# Reading an Interface One Swap at a Time: A Nanobody Against a DUF3768 Domain-Containing Protein

The target is a DUF3768 domain-containing protein from Rhodobacterales.

Target sequence, numbered from 1 along the chain: MTKPLDETNQAQTDGQQGRDASLGATDPKGGTGQKEEAAQPLSAASIKKTIAGQNDRFRALDPAIPGRVLVTSGVQQLFEDKNSGGLGALMEAIKSFDAFNTDNDPHGEHDFGSLTFEGERLFWKIDLYDLNFQYGSEEPTNLDTTRRVLTIMLPQEY

Starting nanobody, also numbered sequentially from 1: QVQLVESGGGLVQPGGSLRLSCAASGFIIFFADMYWVRQAPGKGPEWLSHMYQGSGGTKYTDSVKGRFTISRDNAKNTLYLQMNSLKPDDTAVYYCVADVFLGVPKYYWGQGTQVTVSS

Folding the sequences together gives this model.
């Protein structure tokens, strides 16, 4: 019933009415997050599994998981120095990363990985923040109050 | 430092076409939400089109849908706006705008390029 301000979690609607009311005279970033989580409290193990699933989706750049990508200056320079169309391949490698173990993922949240891209070792990590990107999230599984940052960096920038 | 430089504007007759370019530096355009915004004299800004970060797609406002096409060349770090079937009402300064996260949430604006549609 509500007017369709374009919210980050809005699925495609039937017909053409995907008109994005946030374009035009207003800036498009004013949407609301999705809500209506189940009422039952989550166990600690269920919370970690939920965080890992949300992190896996965010690494795939799923628009339903709100957050931002931060690319460090070293990685930016790497792409500026090369005539490479490999950005899709980089994101596919981050998306498909599954080499988690107790040493690199001791909490099971799937929030860090290392890979080699075009001969360079890169790290990626996901941090969970409040809506203003100032403090850590107080409710990590709550997508309405949590914003992720995926940082892609060189090991010396870690 | 982020820099956005628009080009390709000019004078064109109604029904004509122009292609705008926005050369970006200081960030990787693939990881930014990119927009075209125009501002006609005496009016507020109109956000015309959105190229989502990654491969998340594109969106257009109704006034340009079907006539304008946003596109991106990641190898050249450049955003484009193909404008067809131009009308006098399309006369404006056109801006490339980036929402790229470099530690703070903020929009970065280019200098703009003038498009004038007049017979």
């Amino acid at each position: 019933m509500t007017k369709p301000l374009d919210e980050t979690n809005q699925a495609q609607t039937d017909g053409q009415q995907g008109r994005d009311a946030s374009l035009g005279a207003t800036d498009p970033k004013g949407g609301t997050g999705q809500k209506e989580e189940a009422a039952q409290p989550l166990s600690a193990a269920s919370i970690k599994k939920t965080i890992a699933g949300q992190n896996d989706r965010f690494r795939a750049l799923d628009p339903a998981i709100p957050g931002r990508v931060l690319v460090t200056s070293g990685v930016q320079q790497l792409f500026e120095d090369k005539n490479s169309g490999g950005l899709g391949a980089l994101m596919e490698a981050i998306k498909s990363f599954d080499a988690f173990n107790t040493d690199n993922d001791p909490h099971g949240e799937h929030d860090f990985g290392s890979l080699t891209f075009e001969g360079e070792r890169l790290f990626w990590k996901i941090d969970l923040y409040d809506l203003n990107f100032q403090y850590g999230s107080e409710e990590p599984t709550n997508l309405d109050t949590t914003r992720r940052v995926l940082t892609i960096m060189l090991p010396q920038e870690y | 430092q982020v820099q956005l430089v628009e080009s390709g504007g000019g004078l064109v007759q109604p029904g004509g076409s122009l292609r705008l370019s926005c050369a970006a530096s200081g960030f990787i355009i693939f990881f930014a939400d990119m927009y075209w915004v125009r501002q006609a004299p005496g009016k507020g800004p109109e956000w015309l089109s959105h190229m989502y970060q990654g491969s998340g797609g594109t969106k257009y406002t109704d006034s340009v849908k079907g006539r304008f096409t946003i596109s991106r060349d990641n190898a050249k770090n450049t955003l484009y706006l193909q404008m067809n079937s131009l009308k006098p009402d399309d006369t404006a300064v056109y801006y490339c705008v980036a929402d790229v996260f470099l530690g703070v949430p903020k929009y970065y604006w280019g200098q703009g390029t003038q498009v004038t549609v007049s017979s």

Every structure and every binding outcome below is computed, not measured in a laboratory.

## 1. G103S

In CDR3 of the binder, serine replaces glycine. For the binder in complex with the target, the G103S variant is predicted to be a strongly affinity-reducing change. In the baseline, Gly103 only grazes the target's Leu70; with Ser103, the model no longer settles on a trustworthy placement. Glycine has no side chain, so even serine's small one may be more than this spot accommodates. The starting design remains the baseline.

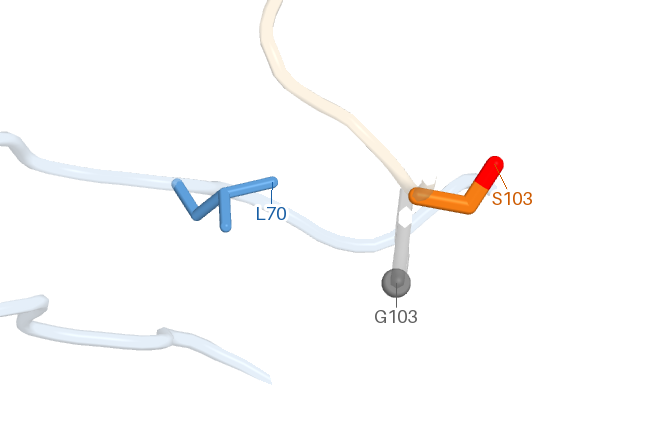
Close-up of G103S, with the old side chain in gray, the new one in orange and the target's Leu70 in blue. The close-ups each come from a single predicted structure, whose polar contacts are dashed; the text follows the consensus of the predictions, so the two can differ.

## 2. A32S

This CDR1 swap puts a small polar side chain where alanine was. For the A32S variant, predicted binding to the target improves by a large margin. Neither Ala32 nor Ser32 holds a steady contact with the target. The modelled pose shifts, however, and the binder's Ile28 now also rests against the target's Val71. That extra nonpolar contact may help, but it hardly accounts for so large a gain. Ser32 is carried forward into the new baseline.

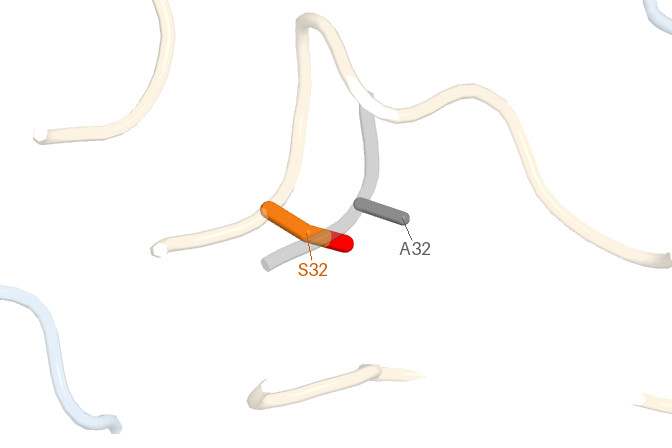
Close-up of A32S; no target residue lies close enough to be drawn.

## 3. Y52D + G103V

One swap is in CDR2, tyrosine to aspartate; the other, in CDR3, gives Gly103 a branched nonpolar side chain. So here's the deal with the Y52D + G103V variant: it is predicted to bind the target far worse. In the baseline, Tyr52 lies against the target's Arg19, and Gly103 lightly meets Leu70 and Phe133. Neither interaction survives in a dependable pose. Aspartate's charge is opposite to arginine's, so charge alone does not explain the loss, and the pair leaves the blame undivided. The baseline stands.

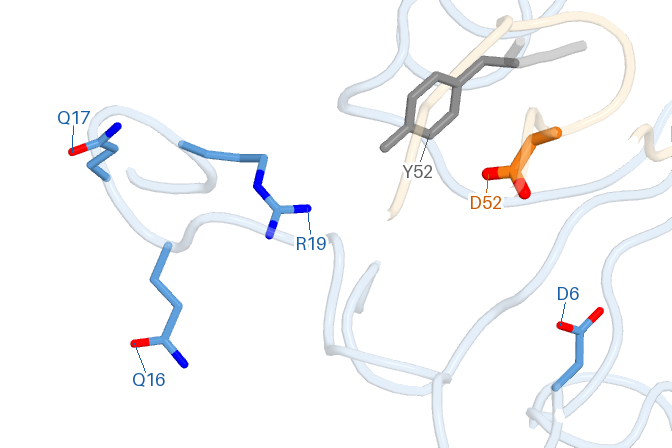
Close-up of Y52D, with the target's Asp6, Gln16, Gln17 and Arg19.

## 4. Q53I + G103F

Here CDR2 trades a polar glutamine for isoleucine, while CDR3 gains a phenylalanine in place of Gly103. The Q53I + G103F variant of this binder is predicted to be a much weaker binder than the baseline. The side chain of Gln53 hydrogen-bonds to the backbone of the target's Gly67, something isoleucine's hydrocarbon side chain cannot do. That lost bond may contribute, but Phe103 arrives at the same time, and no reliable pose remains to separate the two. Neither swap is kept.

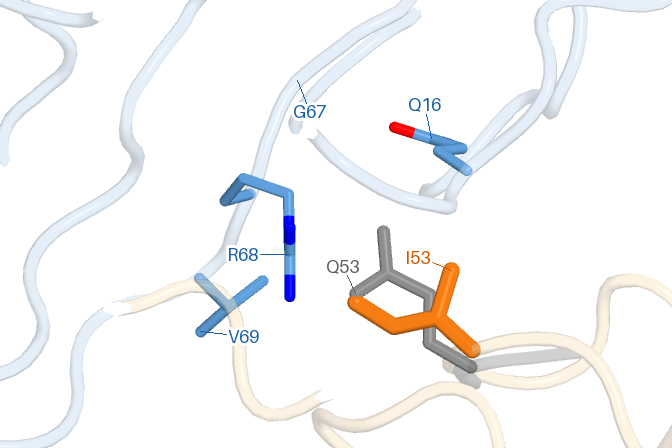
Close-up of Q53I laid onto the earlier design's pose, with the target's Gln16, Gly67, Arg68 and Val69.

## 5. G103R

Arginine, long and positively charged, replaces glycine in CDR3. It is G103R whose consequences for binding are reported here: predicted binding worsens greatly. Gly103's light contacts with the target's Leu70 and Phe133 give way to an uncertain placement. As with serine, the likeliest reading is that position 103 has little room for a side chain, and this one is far bulkier. The baseline keeps its glycine.

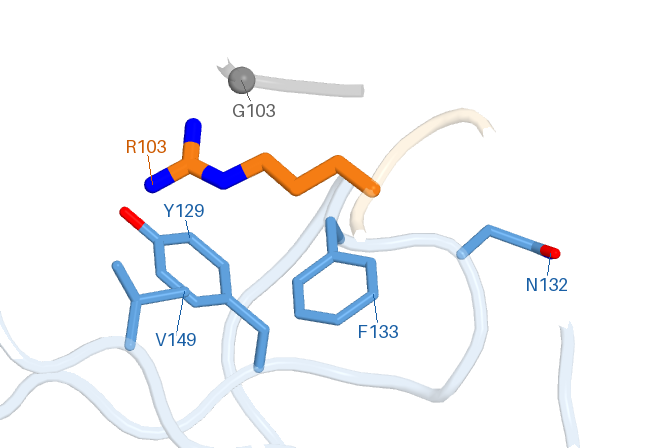
Close-up of G103R laid onto the earlier design's pose, with the target's Tyr129, Asn132, Phe133 and Val149.

## 6. F31L + F101A

Two phenylalanines shrink together, one in CDR1 to leucine and one in CDR3 to alanine. Per the predictions, F31L + F101A appears to compromise binding severely. In the baseline, Phe31 sits among the target's Val69, Val71, Leu87 and Met91, while Phe101 covers Arg68, Leu70, Phe133 and Val149. Both swaps give up an aromatic ring and nonpolar surface, which probably weakens the hold, though their shares cannot be told apart. Both phenylalanines stay.

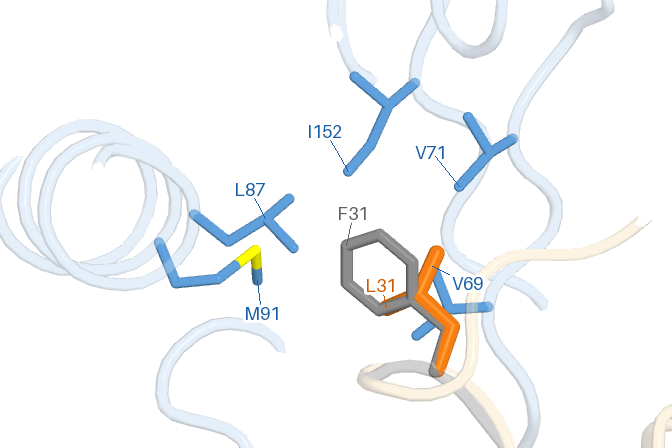
Close-up of F31L laid onto the earlier design's pose, with the target's Val69, Val71, Leu87, Met91 and Ile152.

## 7. I28F + S55T

In CDR1, isoleucine becomes phenylalanine; in CDR2, serine becomes the slightly larger threonine. For the binder in complex with the target, the I28F + S55T variant is predicted to be an affinity-enhancing change. Ile28 touches the target's Val71 and Phe79, whereas Phe28 reaches Val71, Gln76, Phe79 and Leu87. Position 55 has no steady target contact either way. The larger aromatic side chain is therefore a plausible source of the gain, but the pose also shifts and Thr55 was not tested alone. Both swaps enter the new baseline.

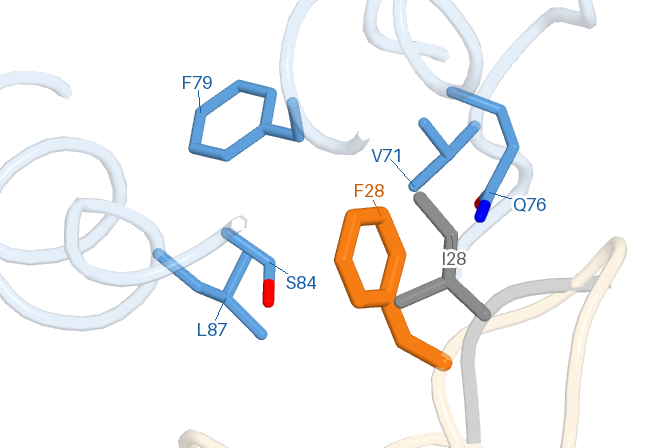
Close-up of I28F, with the target's Val71, Gln76, Phe79, Ser84 and Leu87.

## 8. F31D

Aspartate replaces phenylalanine in CDR1, with nothing else changed. For the F31D variant, predicted binding to the target deteriorates sharply. Phe31 is surrounded by the target's Val69, Val71, Leu87 and Met91, all nonpolar. A negative charge finds no partner among them, which probably explains why the model loses a dependable pose. The baseline retains Phe31.

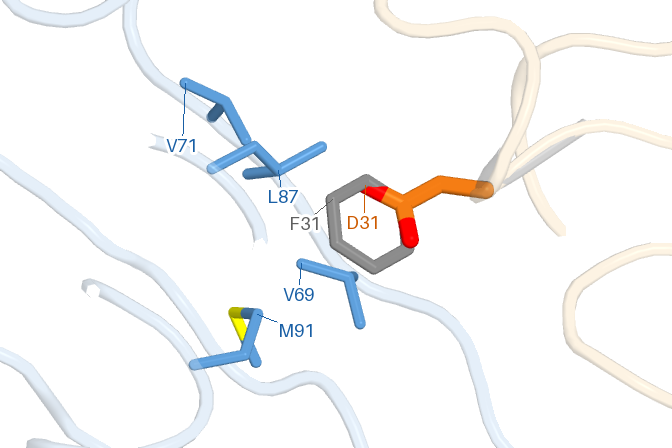
Close-up of F31D laid onto the earlier design's pose, with the target's Val69, Val71, Leu87 and Met91.

## 9. F28V + G103E

The CDR1 swap cuts Phe28 down to valine, and the CDR3 swap turns Gly103 into glutamate. So here's the deal with the F28V + G103E variant: it is predicted to bind the target much worse. Phe28's contacts with the target's Val71, Gln76, Phe79 and Leu87 are no longer confidently placed, nor are Gly103's slight ones with Leu70 and Phe133. Valine offers less surface, but Ser103 and Arg103 each failed alone in the predictions, so Glu103 may well be enough to cause the drop. The baseline is unchanged.

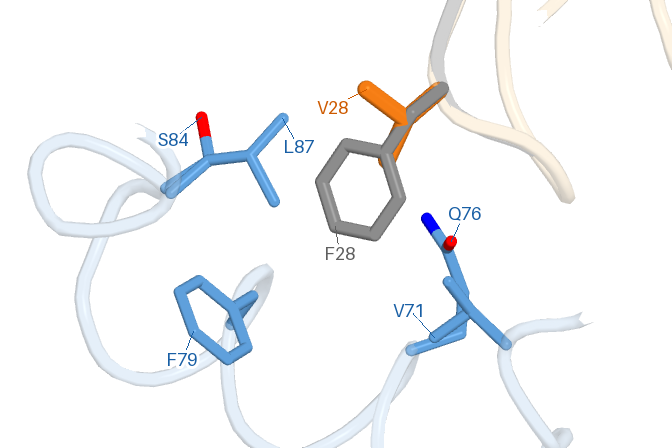
Close-up of F28V laid onto the earlier design's pose, with the target's Val71, Gln76, Phe79, Ser84 and Leu87.

## 10. K59N + Y107L

Asparagine replaces lysine in CDR2, and leucine replaces tyrosine in CDR3. The K59N + Y107L variant of this binder is predicted to be a stronger binder than the baseline. Yet the listed contacts thin out: Lys59 brushes the target's Leu5 and Asp6, while Asn59 brushes only Asp6, and Tyr107 loses its place against Met1 when it becomes Leu107. The pose shifts too. These contacts do not explain the gain, and neither swap can claim it. Both are carried forward.

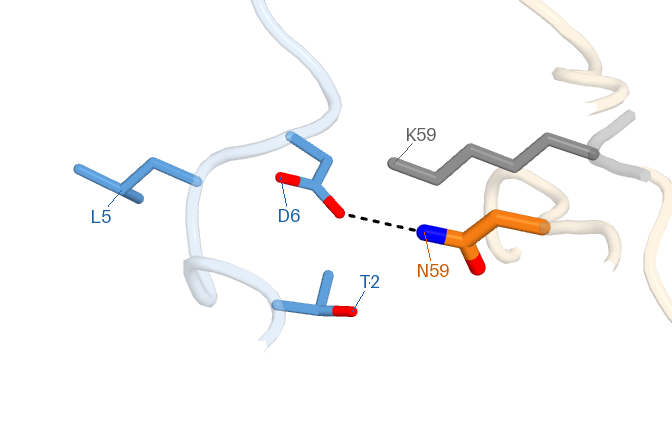
Close-up of K59N, with the target's Thr2, Leu5 and Asp6.

## 11. F101D

Phenylalanine gives way to aspartate in CDR3, this time as a lone swap. It is F101D whose consequences for binding are reported here: predicted binding worsens by a wide margin. Phe101 lies over the target's Arg68, Leu70, Phe133 and Val149. Aspartate could in principle attract the arginine, but the other three neighbors are nonpolar, and losing the aromatic surface there probably costs more. No reliable pose results, and Phe101 stays.

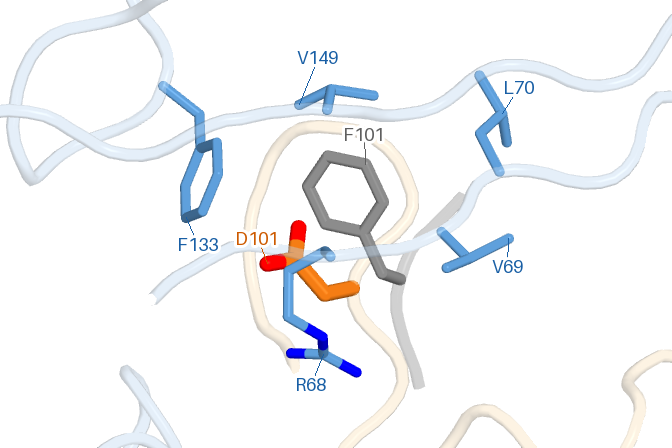
Close-up of F101D laid onto the earlier design's pose, with the target's Arg68, Val69, Leu70, Phe133 and Val149.

## 12. G26M

In CDR1, glycine becomes methionine, a long and flexible nonpolar residue. Per the predictions, G26M appears to be neutral for binding. Gly26 lightly meets the target's Gln76; Met26 lightly meets Gln76 and Glu80. The pose shifts, and the backbone of the binder's Phe31 gains a hydrogen bond to the target's Arg68. Polar neighbors offer methionine little, which may be why the longer side chain brings no net gain. The swap is not carried forward.

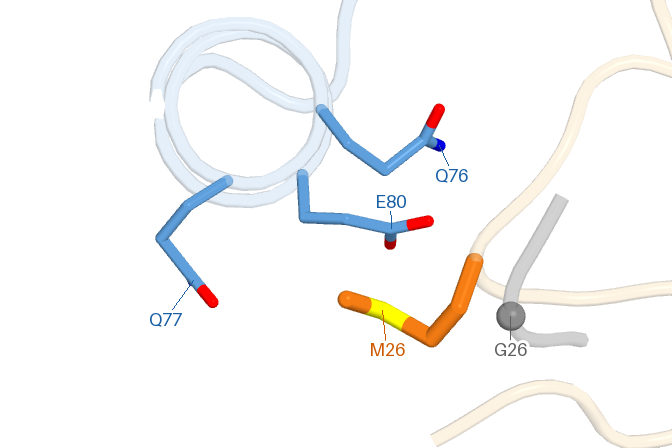
Close-up of G26M, with the target's Gln76, Gln77 and Glu80.

## 13. L102K

Lysine replaces leucine in CDR3, beside Gly103. For the binder in complex with the target, the L102K variant is predicted to be a strongly affinity-reducing change. Leu102 makes only a light contact with the target's Leu70, yet the pose becomes unreliable without it. Placing a positive charge near a nonpolar leucine is probably unfavorable. The baseline keeps Leu102.

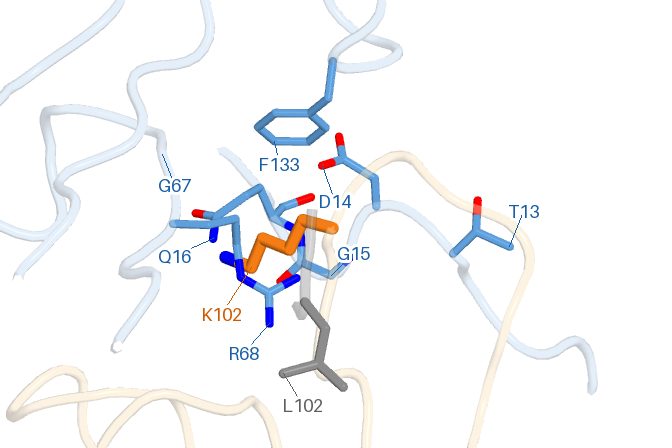
Close-up of L102K laid onto the earlier design's pose, with the target's Thr13, Asp14, Gly15, Gln16, Gly67, Arg68 and Phe133.

## 14. F31L + P105W

Leucine returns at CDR1 position 31, now paired with a CDR3 swap from proline to the much larger tryptophan. For the F31L + P105W variant, predicted binding to the target deteriorates heavily. Phe31 again loses its confident placement among the target's Val69, Val71, Leu87 and Met91, and Pro105 its contact with Phe133. Leucine stays nonpolar but lacks the aromatic ring, a possible cost; tryptophan's share is unknown. Neither swap is adopted.

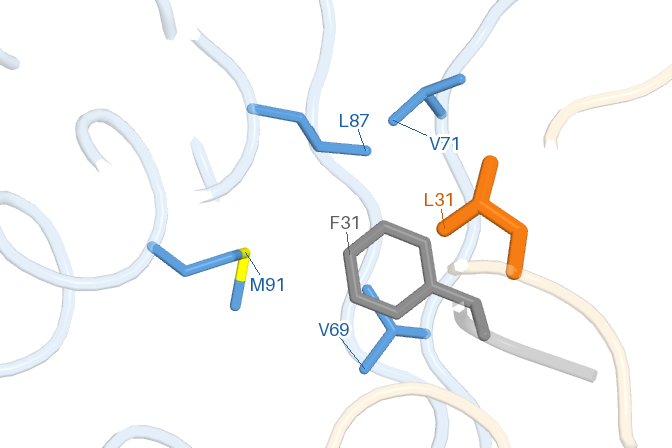
Close-up of F31L, with the target's Val69, Val71, Leu87 and Met91.

## 15. F31W + V100D

Tryptophan takes position 31 in CDR1, and aspartate takes position 100 in CDR3. So here's the deal with the F31W + V100D variant: it is predicted to bind the target far worse. Phe31 has the same four nonpolar target neighbors as before, and Val100 lightly touches Arg68. Tryptophan is aromatic but larger, so it may not fit where phenylalanine does. Aspartate's charge should suit an arginine, so charge does not explain the result. The baseline holds.

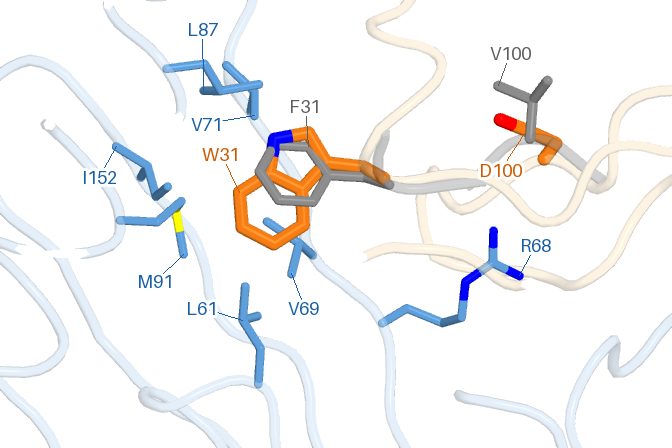
Close-up of F31W + V100D laid onto the earlier design's pose, with the target's Leu61, Arg68, Val69, Val71, Leu87, Met91 and Ile152.

## The overall best and what this target wants

The best design overall is the K59N + Y107L variant, which also carries A32S, I28F and S55T. It is predicted to bind far better than the starting nanobody.

Final nanobody sequence: QVQLVESGGGLVQPGGSLRLSCAASGFFIFFSDMYWVRQAPGKGPEWLSHMYQGTGGTNYTDSVKGRFTISRDNAKNTLYLQMNSLKPDDTAVYYCVADVFLGVPKLYWGQGTQVTVSS

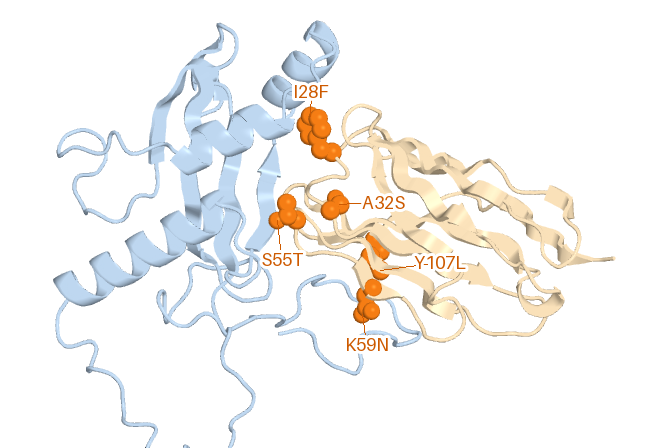
The whole final complex, with the target in pale blue, the binder in pale orange, and the side chains that differ from the start as orange spheres.

The predictions favor aromatic side chains against the target's nonpolar patches. Phe31 fills the site formed by Val69, Val71, Leu87 and Met91: aspartate fails there alone, while leucine and tryptophan fail only in pairs, so their own effects stay open. Phe101 covers Arg68, Leu70, Phe133 and Val149, and aspartate alone fails there too. Phe28 looks preferable to isoleucine, though that gain came with S55T. Phe30 against Leu61 and Pro105 against Phe133 complete the nonpolar contacts.

Around these, polar groups suit the target's polar loops and Arg68. In the final model, Tyr52 hydrogen-bonds to Asp6 and Gln17, and Gln53 to Arg68 and the backbone of Gly67. Asp99 forms a salt bridge with Arg68, so an acidic residue fits there, though no swap tested it.

The predictions also favor leaving Gly103 alone: serine and arginine each fail by themselves, and every pair that fills the position fails as well. Leu102 should not become lysine. Position 26 appears tolerant, at least of methionine. Above all, avoid placing charge at positions 31, 101 or 102, where the surroundings are largely nonpolar. Finally, A32S is a reminder that a residue without a steady target contact can still matter greatly to predicted binding.